A nanobody against an HxlR-type helix-turn-helix protein

A histidine sat in a loop of our target, just past a pair of helical phenylalanines, giving the site three aromatic rings in a row. The target was a bacterial HTH hxlR-type domain-containing protein, and the binder was a nanobody. Everything I say here about structures and binding came from computation, with no experimental measurement behind it.

The target sequence was: MQSRRSPCPIACTLDLIGDRWTLLIIRDMMFFHKQRFEEFLDSPEGISTNILANRLKLLEELGLAEKQPYSNHSRRMSYQLTEKGQSLRPVLKTIMVWGLRQIPETTTPDE

The starting nanobody was: EVQLVESGGGVVQPGGSLRLSCVASRISIDDFVMAWYRQTPGNQRDWLATIAYDDRTRYADSVKGRFTVSRDNAKNTVYLQMNSLRPEDTALYYCRDQIDGYWGQGTLVTVSS

Co-folded model of the target and the binder:
Amino acid sequence: MQSRRSPCPIACTLDLIGDRWTLLIIRDMMFFHKQRFEEFLDSPEGISTNILANRLKLLEELGLAEKQPYSNHSRRMSYQLTEKGQSLRPVLKTIMVWGLRQIPETTTPDE
Amino acid sequence: EVQLVESGGGVVQPGGSLRLSCVASRISIDDFVMAWYRQTPGNQRDWLATIAYDDRTRYADSVKGRFTVSRDNAKNTVYLQMNSLRPEDTALYYCRDQIDGYWGQGTLVTVSS
Repeated sequence: MQSRRSPCPIACTLDLIGDRWTLLIIRDMMFFHKQRFEEFLDSPEGISTNILANRLKLLEELGLAEKQPYSNHSRRMSYQLTEKGQSLRPVLKTIMVWGLRQIPETTTPDE
Repeated sequence: EVQLVESGGGVVQPGGSLRLSCVASRISIDDFVMAWYRQTPGNQRDWLATIAYDDRTRYADSVKGRFTVSRDNAKNTVYLQMNSLRPEDTALYYCRDQIDGYWGQGTLVTVSS
């Protein structure tokens, strides 16, 4: 069930996606069409392989992303956002706009 | 509201070239991530290429080496240069604002003899 700090929807949302990495992985899928593990490692924030593997697994468990074989003959996986994951687009946009307005020398997202 | 208008589609013979344009309004593309997709009937839209605000580009394997995405910020326009066209490139081509998620109406490319 549910180990929740409170029923506050902000708190509940932070419990799912409020770490330093999860929204950046979603950004990479959503804005830059990154789908393969190695593509996420190229992101400028420098995520480690261990953290990335953990966060991709979490995204699947939460129903925000899903994976499939990259091709019929490949063991490598391709990740993509579900409809639920895609629904985070306004959240990412709002975070970006706030950062651009309030944090000096930021720019729009880069891959 | 954002508007994206694609143009430049048409009928071309195999091996030919076309240049598609996507004119944006109500956004400045120099602050955005823009992309091209295509769709054949009965299928989902397939990602082809992305251009970021710093002109970095990414391409789907199926078009890498044949298609080039570029932009002209003064004209608020994104381009897709398509070379060495094949019959399987026949599709409706869409421009997309990846940040806001808006799509254009599409421009039809037909590759046939």

I number residues sequentially along each chain, without an antibody numbering scheme. That histidine was the target's H33, following F31 and F32. The site also took in a helix bearing R89, K93 and M96, and a tail from T107 to the acidic D110 and E111. Each trial made swaps in the best nanobody so far, which I call the parent.

In the first trial, R96S, I99T and D100Q, all in CDR3, weakened predicted binding. In the parent, I99 lay against the target's F31, K93 and M96, D100 formed a salt bridge with K93, and R96 sat near the like-charged R89. The variant could not be placed reliably. Giving up hydrophobic surface and an ion pair may have outweighed any relief from repulsion.

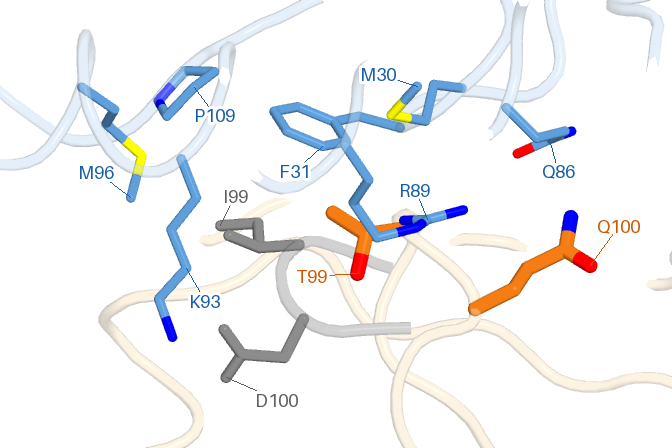
I99T and D100Q are overlaid on the parent's pose near target F31, K93 and M96, with old side chains gray, new ones orange and target residues blue. Here and below, any dashes link polar atoms that lie close in one sampled model; the text follows the consensus of the predictions, so the two can differ.

Judged against the same parent, F32Y, D54Y and D100H conferred diminished binding in the model. The binder's F32, in CDR1, had only grazed the target's T108, while D54, in CDR2, had been close to the similarly negative D110. No dependable pose emerged. Histidine would be a poor replacement for the charge that D100 offered K93, though either tyrosine might also have been responsible.

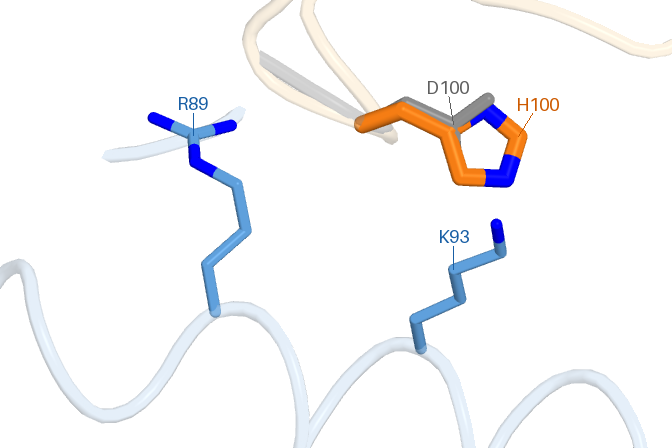
D100H is overlaid on the parent's pose beside target R89 and K93.

In the variant with A52N and R58N, both in CDR2, the predicted hold on the target was weaker. A52 had brushed the target's F32 and D110. R58 had hydrogen-bonded to the backbone of target F32 and H33, rested on K34 and E111, and formed a salt bridge with E39. The new pose was uncertain, but a short, neutral asparagine seemed unlikely to do all that.

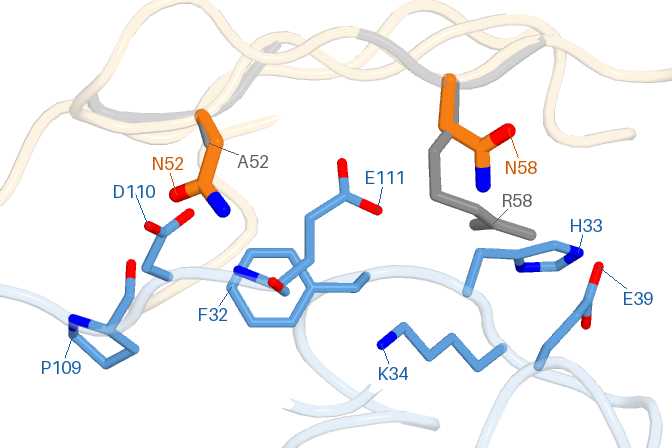
R58N and A52N are overlaid on the parent's pose near target F32, H33, E39 and D110.

With D54K and R56K applied in CDR2, predicted binding was enhanced, and this variant became the parent. K54 found no lasting partner, but the negative charge beside the target's D110 was gone. R56 had paired with D110 and hydrogen-bonded to the backbone of E111; K56 lay against D110 and paired with E111. Although the binder's Y53 lost its packing on T108 and P109, a more positive loop plausibly suited the acidic tail.

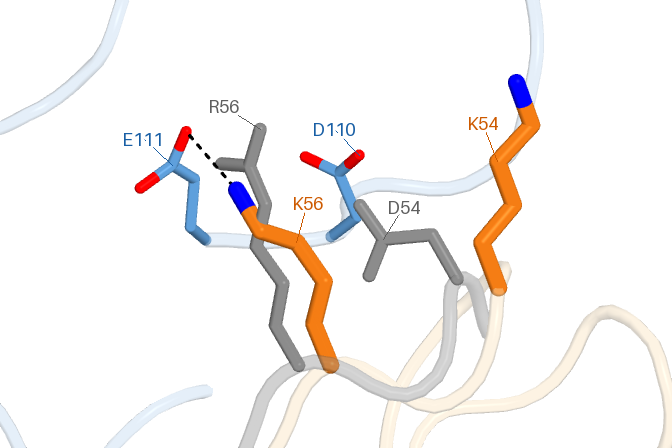
R56K and D54K are shown with target D110 and E111.

Next, F32Q and A52R weakened modelled binding. The binder's F32 had no consistent contact in this parent, whereas A52 sat against the target's D110. An arginine might sound attractive beside an aspartate, but the complex could not be modelled with confidence. My inference was that position 52 lacked room for it.

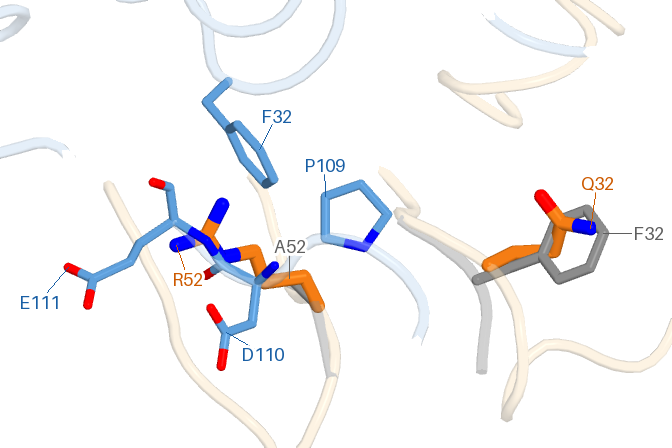
A52R and F32Q are overlaid on the parent's pose near target F32, P109, D110 and E111.

Compared with the parent, Y53R and D100A conferred improved predicted binding, and both were carried forward. In CDR2, Y53 had rested on the target's T107 and D110, and R53 rested on T107 and T108. A100 still touched K93 but gave up the salt bridge. The contacts did not explain the gain, though extra positive charge near the tail may have helped.

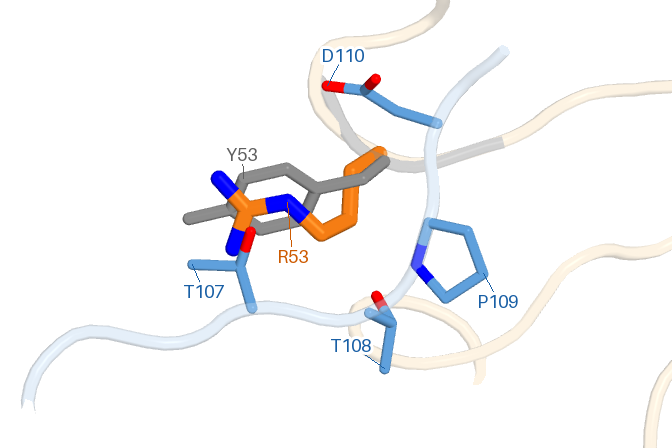
Y53R is shown with target T107, T108, P109 and D110.

In the R53S and I99V variant, the computed hold was weaker. S53 replaced the arginine's packing on target T107 with hydrogen bonds to T108 and the backbone of P109. V99 met F31, K93 and M96 as isoleucine had, with one carbon fewer. The binder's K56 lost its salt bridges to D110 and E111, while R58 gained one to E111. The new hydrogen bonds apparently did not make up for the losses.

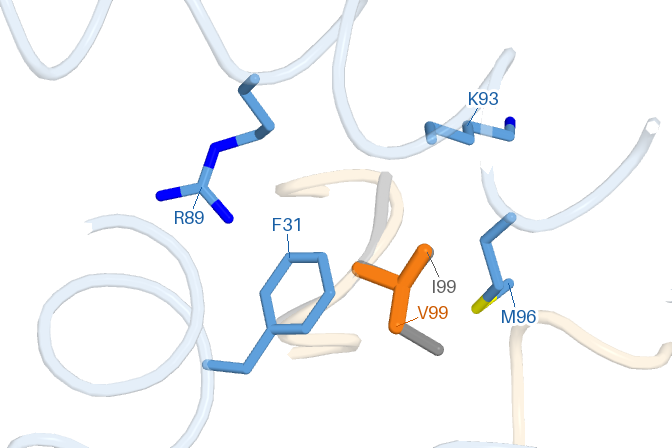
I99V is shown with target F31, K93 and M96.

With T50K, K56H and R96A applied, predicted binding was sharply reduced. T50, in CDR2, had lightly touched the target's F31 and F32, and K56 had paired with D110 and E111. The variant had no trustworthy pose. Putting a charge beside aromatic rings while taking one away from the acidic tail could well have outweighed removing R96 from the neighborhood of R89.

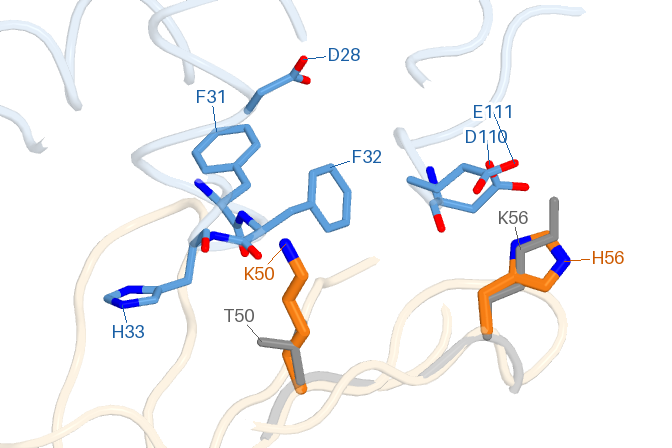
K56H and T50K are overlaid on the parent's pose near target F31, F32, D110 and E111.

I29S in CDR1 and D55G in CDR2 strengthened predicted binding and gave us a new parent. Neither position held a steady contact before or after. Elsewhere, the binder's D30 gained a salt bridge to the target's K93, and the binder's F32 settled against target M96 and L100. Meanwhile D31 lost its backbone hydrogen bond to T108, and R53 left T107 and T108. The effect seemed indirect, perhaps through a change in how the loops sat.

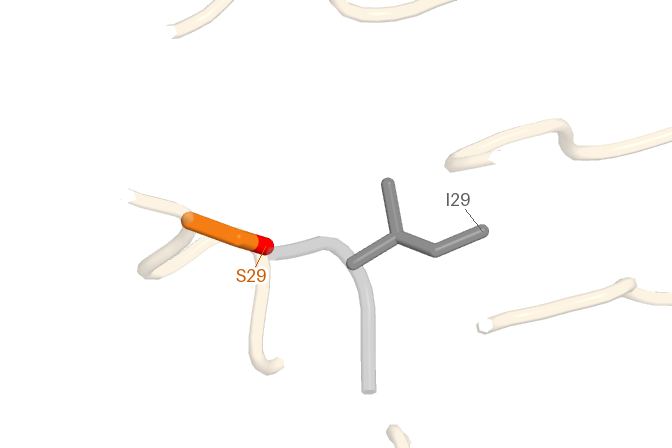
I29S is shown with the old binder overlaid on the new pose and no target residue close enough to draw.

Against that parent, A52G and G101S conferred greatly diminished binding in the model. G52 scarcely reached the target's D110, on which alanine had rested, while S101 in CDR3 pressed on R89, which glycine had only skimmed. The binder's R53 and K54 gained backbone hydrogen bonds to D110, and A100 met K93, but the newly acquired contacts of D30 and F32 disappeared. Small changes in size may have shifted the whole fit.

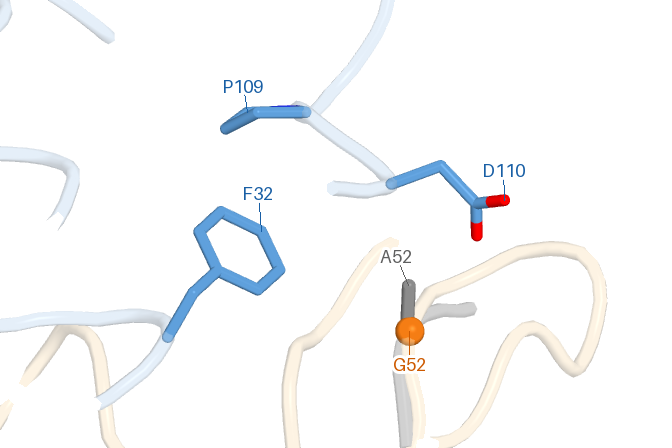
A52G is shown with target F32, P109 and D110.

In the K56T and G101T variant, the predicted hold was weaker. K56 had lain against the target's D110; T56 hydrogen-bonded to it and touched E111, but carried no charge. T101, like glycine, hardly met R89. Despite new hydrogen bonds from K54 and Q98, the binder's D30 lost K93 and its F32 lost the target's L100, so the cost may have been spread across the interface.

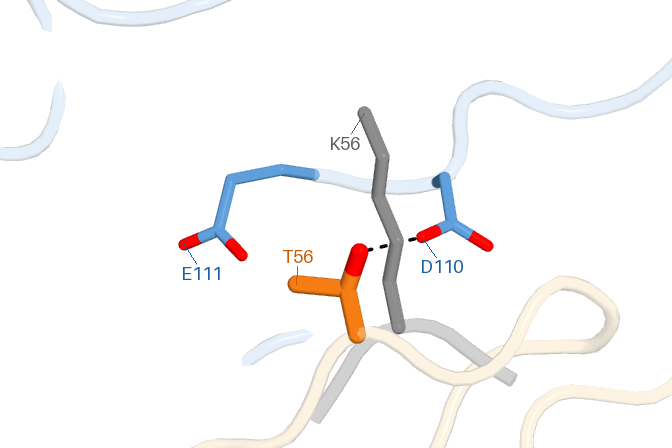
K56T is shown with target D110 and E111.

With R58K and Q98S applied, binding was expected to be reduced. K58 kept the salt bridge to target E39 and the hydrogen bond to the H33 backbone, but lost the F32 backbone and E111. In CDR3, S98 kept glutamine's backbone hydrogen bond to R89 but no longer lay on F31. The binder's K56 also slipped off D110. Charge alone seemed insufficient at 58, where arginine's broad tip could serve more partners.

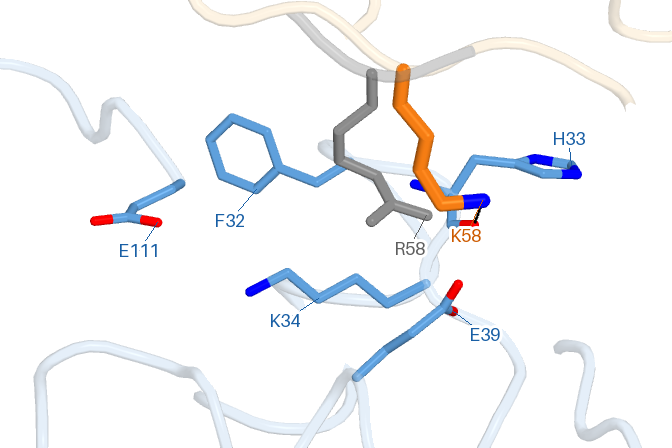
R58K is shown with target F32, H33, E39 and E111.

D31N, F32I and A100D together strengthened predicted binding, and this design became the parent. Position 31, in CDR1, had no stable contact either way. I32 kept the phenylalanine's packing on target M96 and T108, though not on L100. Where alanine had barely reached K93, the restored D100 packed against it and formed a salt bridge, while the binder's D30 lost its own. Aspartate at 100 may have been the better placed partner, but no variant separated these swaps.

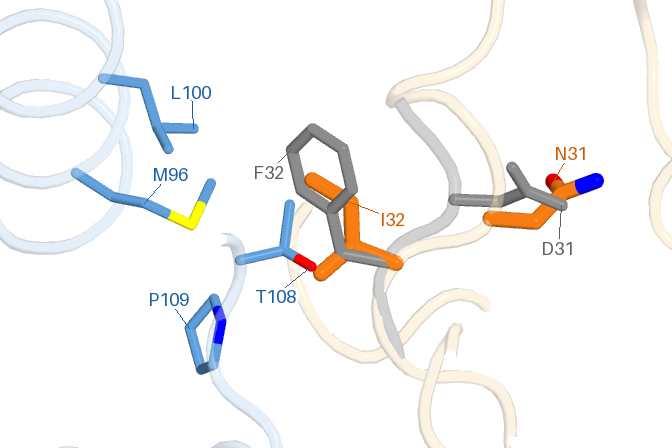
F32I and D31N are shown with target M96, L100 and T108.

Relative to this parent, I32L and V33Y in CDR1 conferred much poorer predicted binding. L32 retained target M96 and T108. V33 had rested on the target's F32, and Y33 added F31 and P109, with a hydrogen bond to the P109 backbone. The binder's S28 and K56 gained hydrogen bonds too. The contacts did not account for the drop; a longer list of them was no guarantee of a better fit.

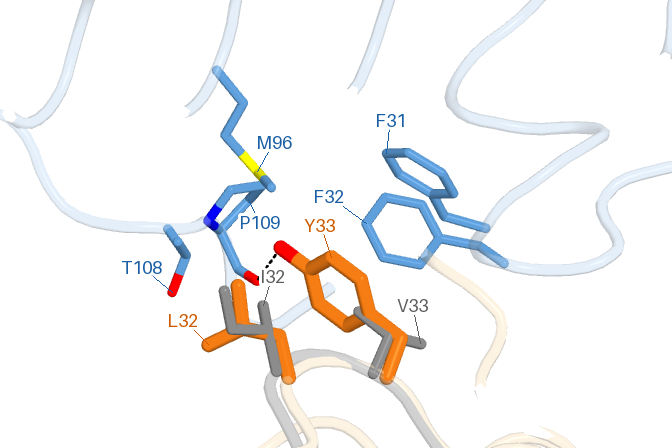
V33Y and I32L are shown with target F31, F32, M96, T108 and P109.

In the A52K and Q98R variant, the modelled hold was far weaker. A52 had sat against the target's D110, and Q98 had lain on F31 with a backbone hydrogen bond to R89. No convincing pose was found. Lysine may have crowded position 52, and arginine at 98 would have brought positive charge toward R89.

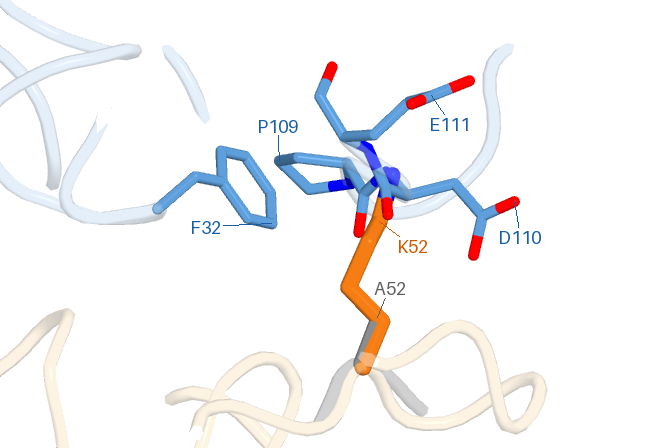
A52K is overlaid on the parent's pose near target F32, P109, D110 and E111.

With R58F and I99L applied, predicted binding was greatly reduced. F58 lay against the target's F32 and D110, but gave up the arginine's backbone hydrogen bonds, its packing on K34 and its salt bridge to E39. L99 kept the same neighbors as isoleucine, and the binder's Q98 gained a hydrogen bond to the F31 backbone. The loss of polar anchoring at 58 was the likelier cause.

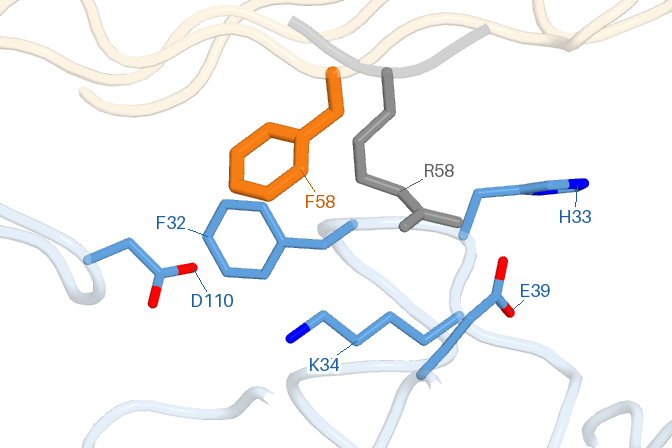
R58F is shown with target F32, H33, K34, E39 and D110.

K56W and I99F markedly weakened computed binding. W56 packed on target F32 and E111, without lysine's salt bridge to E111. F99 still met F31, K93 and M96, but around it the binder's I32 lost M96 and D100 lost its packing on K93. R58 lost its bond to the target's F32 backbone and came near the positive R36. The bulky rings may have pushed their neighbors out of place.

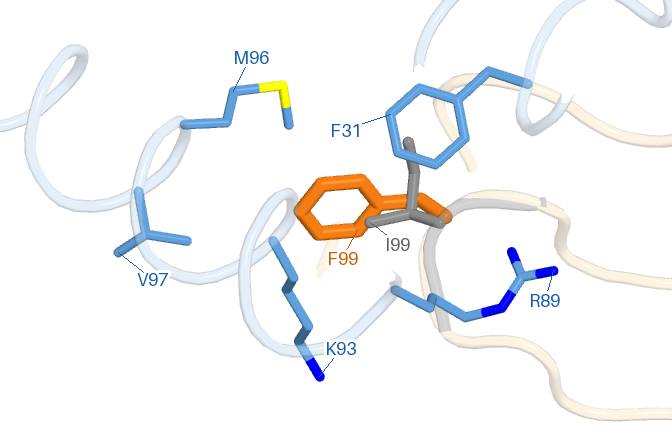
I99F is shown with target F31, R89, K93 and M96.

Judged against the parent, K56R and Q98K conferred diminished predicted binding. R56 reproduced lysine's contacts with the target's D110 and E111. K98 kept glutamine's contacts with F31 and R89 and added a hydrogen bond to the M30 backbone. No lost contact explained the result, although another positive charge near R89 may have been unwelcome.

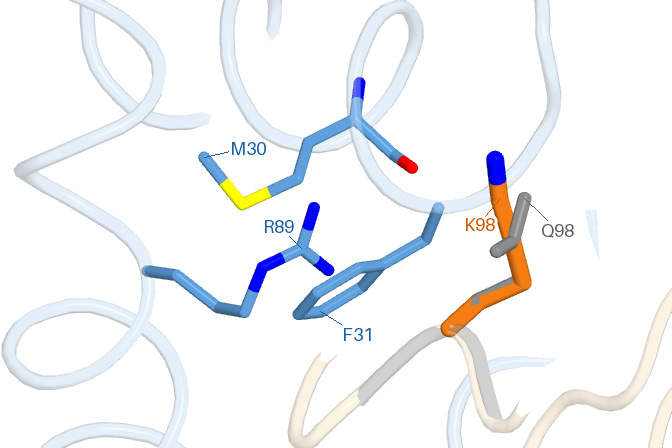
Q98K is shown with target M30, F31 and R89.

In the R58I and D100N variant, the predicted hold was weaker. I58 only brushed the target's F32, abandoning H33, K34 and E39. N100 still packed on K93, with a hydrogen bond in place of the salt bridge, and the binder's I32 lost M96. Both swaps removed an ion pair, which probably contributed.

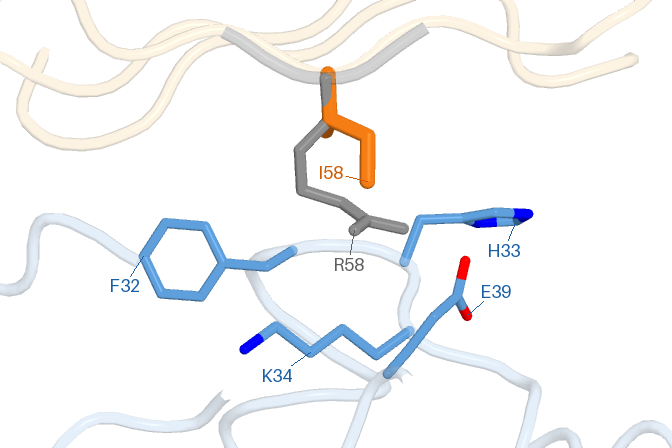
R58I is shown with target F32, H33, K34 and E39.

The best design overall was therefore the parent made by D31N, F32I and A100D. It differed from the start by I29S, D31N, F32I, Y53R, D54K, D55G and R56K, and it had a confidently modelled interface and far better predicted binding.

Its sequence was: EVQLVESGGGVVQPGGSLRLSCVASRISSDNIVMAWYRQTPGNQRDWLATIARKGKTRYADSVKGRFTVSRDNAKNTVYLQMNSLRPEDTALYYCRDQIDGYWGQGTLVTVSS

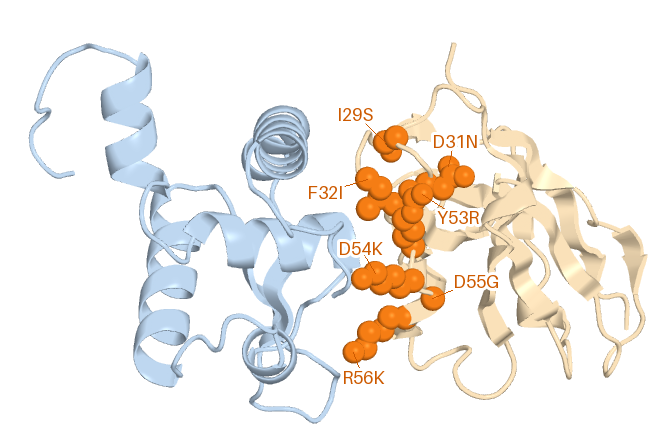
The whole final complex is shown with the target pale blue, the binder pale orange and side chains that differ from the start as orange spheres.

So what did this target want? Swaps always came in groups, so my reading of each position is an inference. The predictions favored arginine at binder position 58, to reach the target's E39 and the backbone of F32 and H33. They favored isoleucine at 99 against F31, K93 and M96, neutral glutamine at 98 on F31, and isoleucine at 32 against M96 and T108. Aspartate at 100 paired with K93, though alanine there was also part of an improved design. Toward the acidic tail, they favored a positive CDR2, with lysine at 56 and no aspartate at 54. The binder's V33 and T50 on target F32, and its framework W47 on H33 and D61 on Y70, completed the interface.

The predictions went against every variant that replaced the binder's A52, R58, Q98, I99 or G101, and against those with large aromatics at 33, 56 or 99. Even removing R96, despite its closeness to the target's R89, never came with a gain. What they favored was compact side chains at the hydrophobic contacts, with complementary charges around them.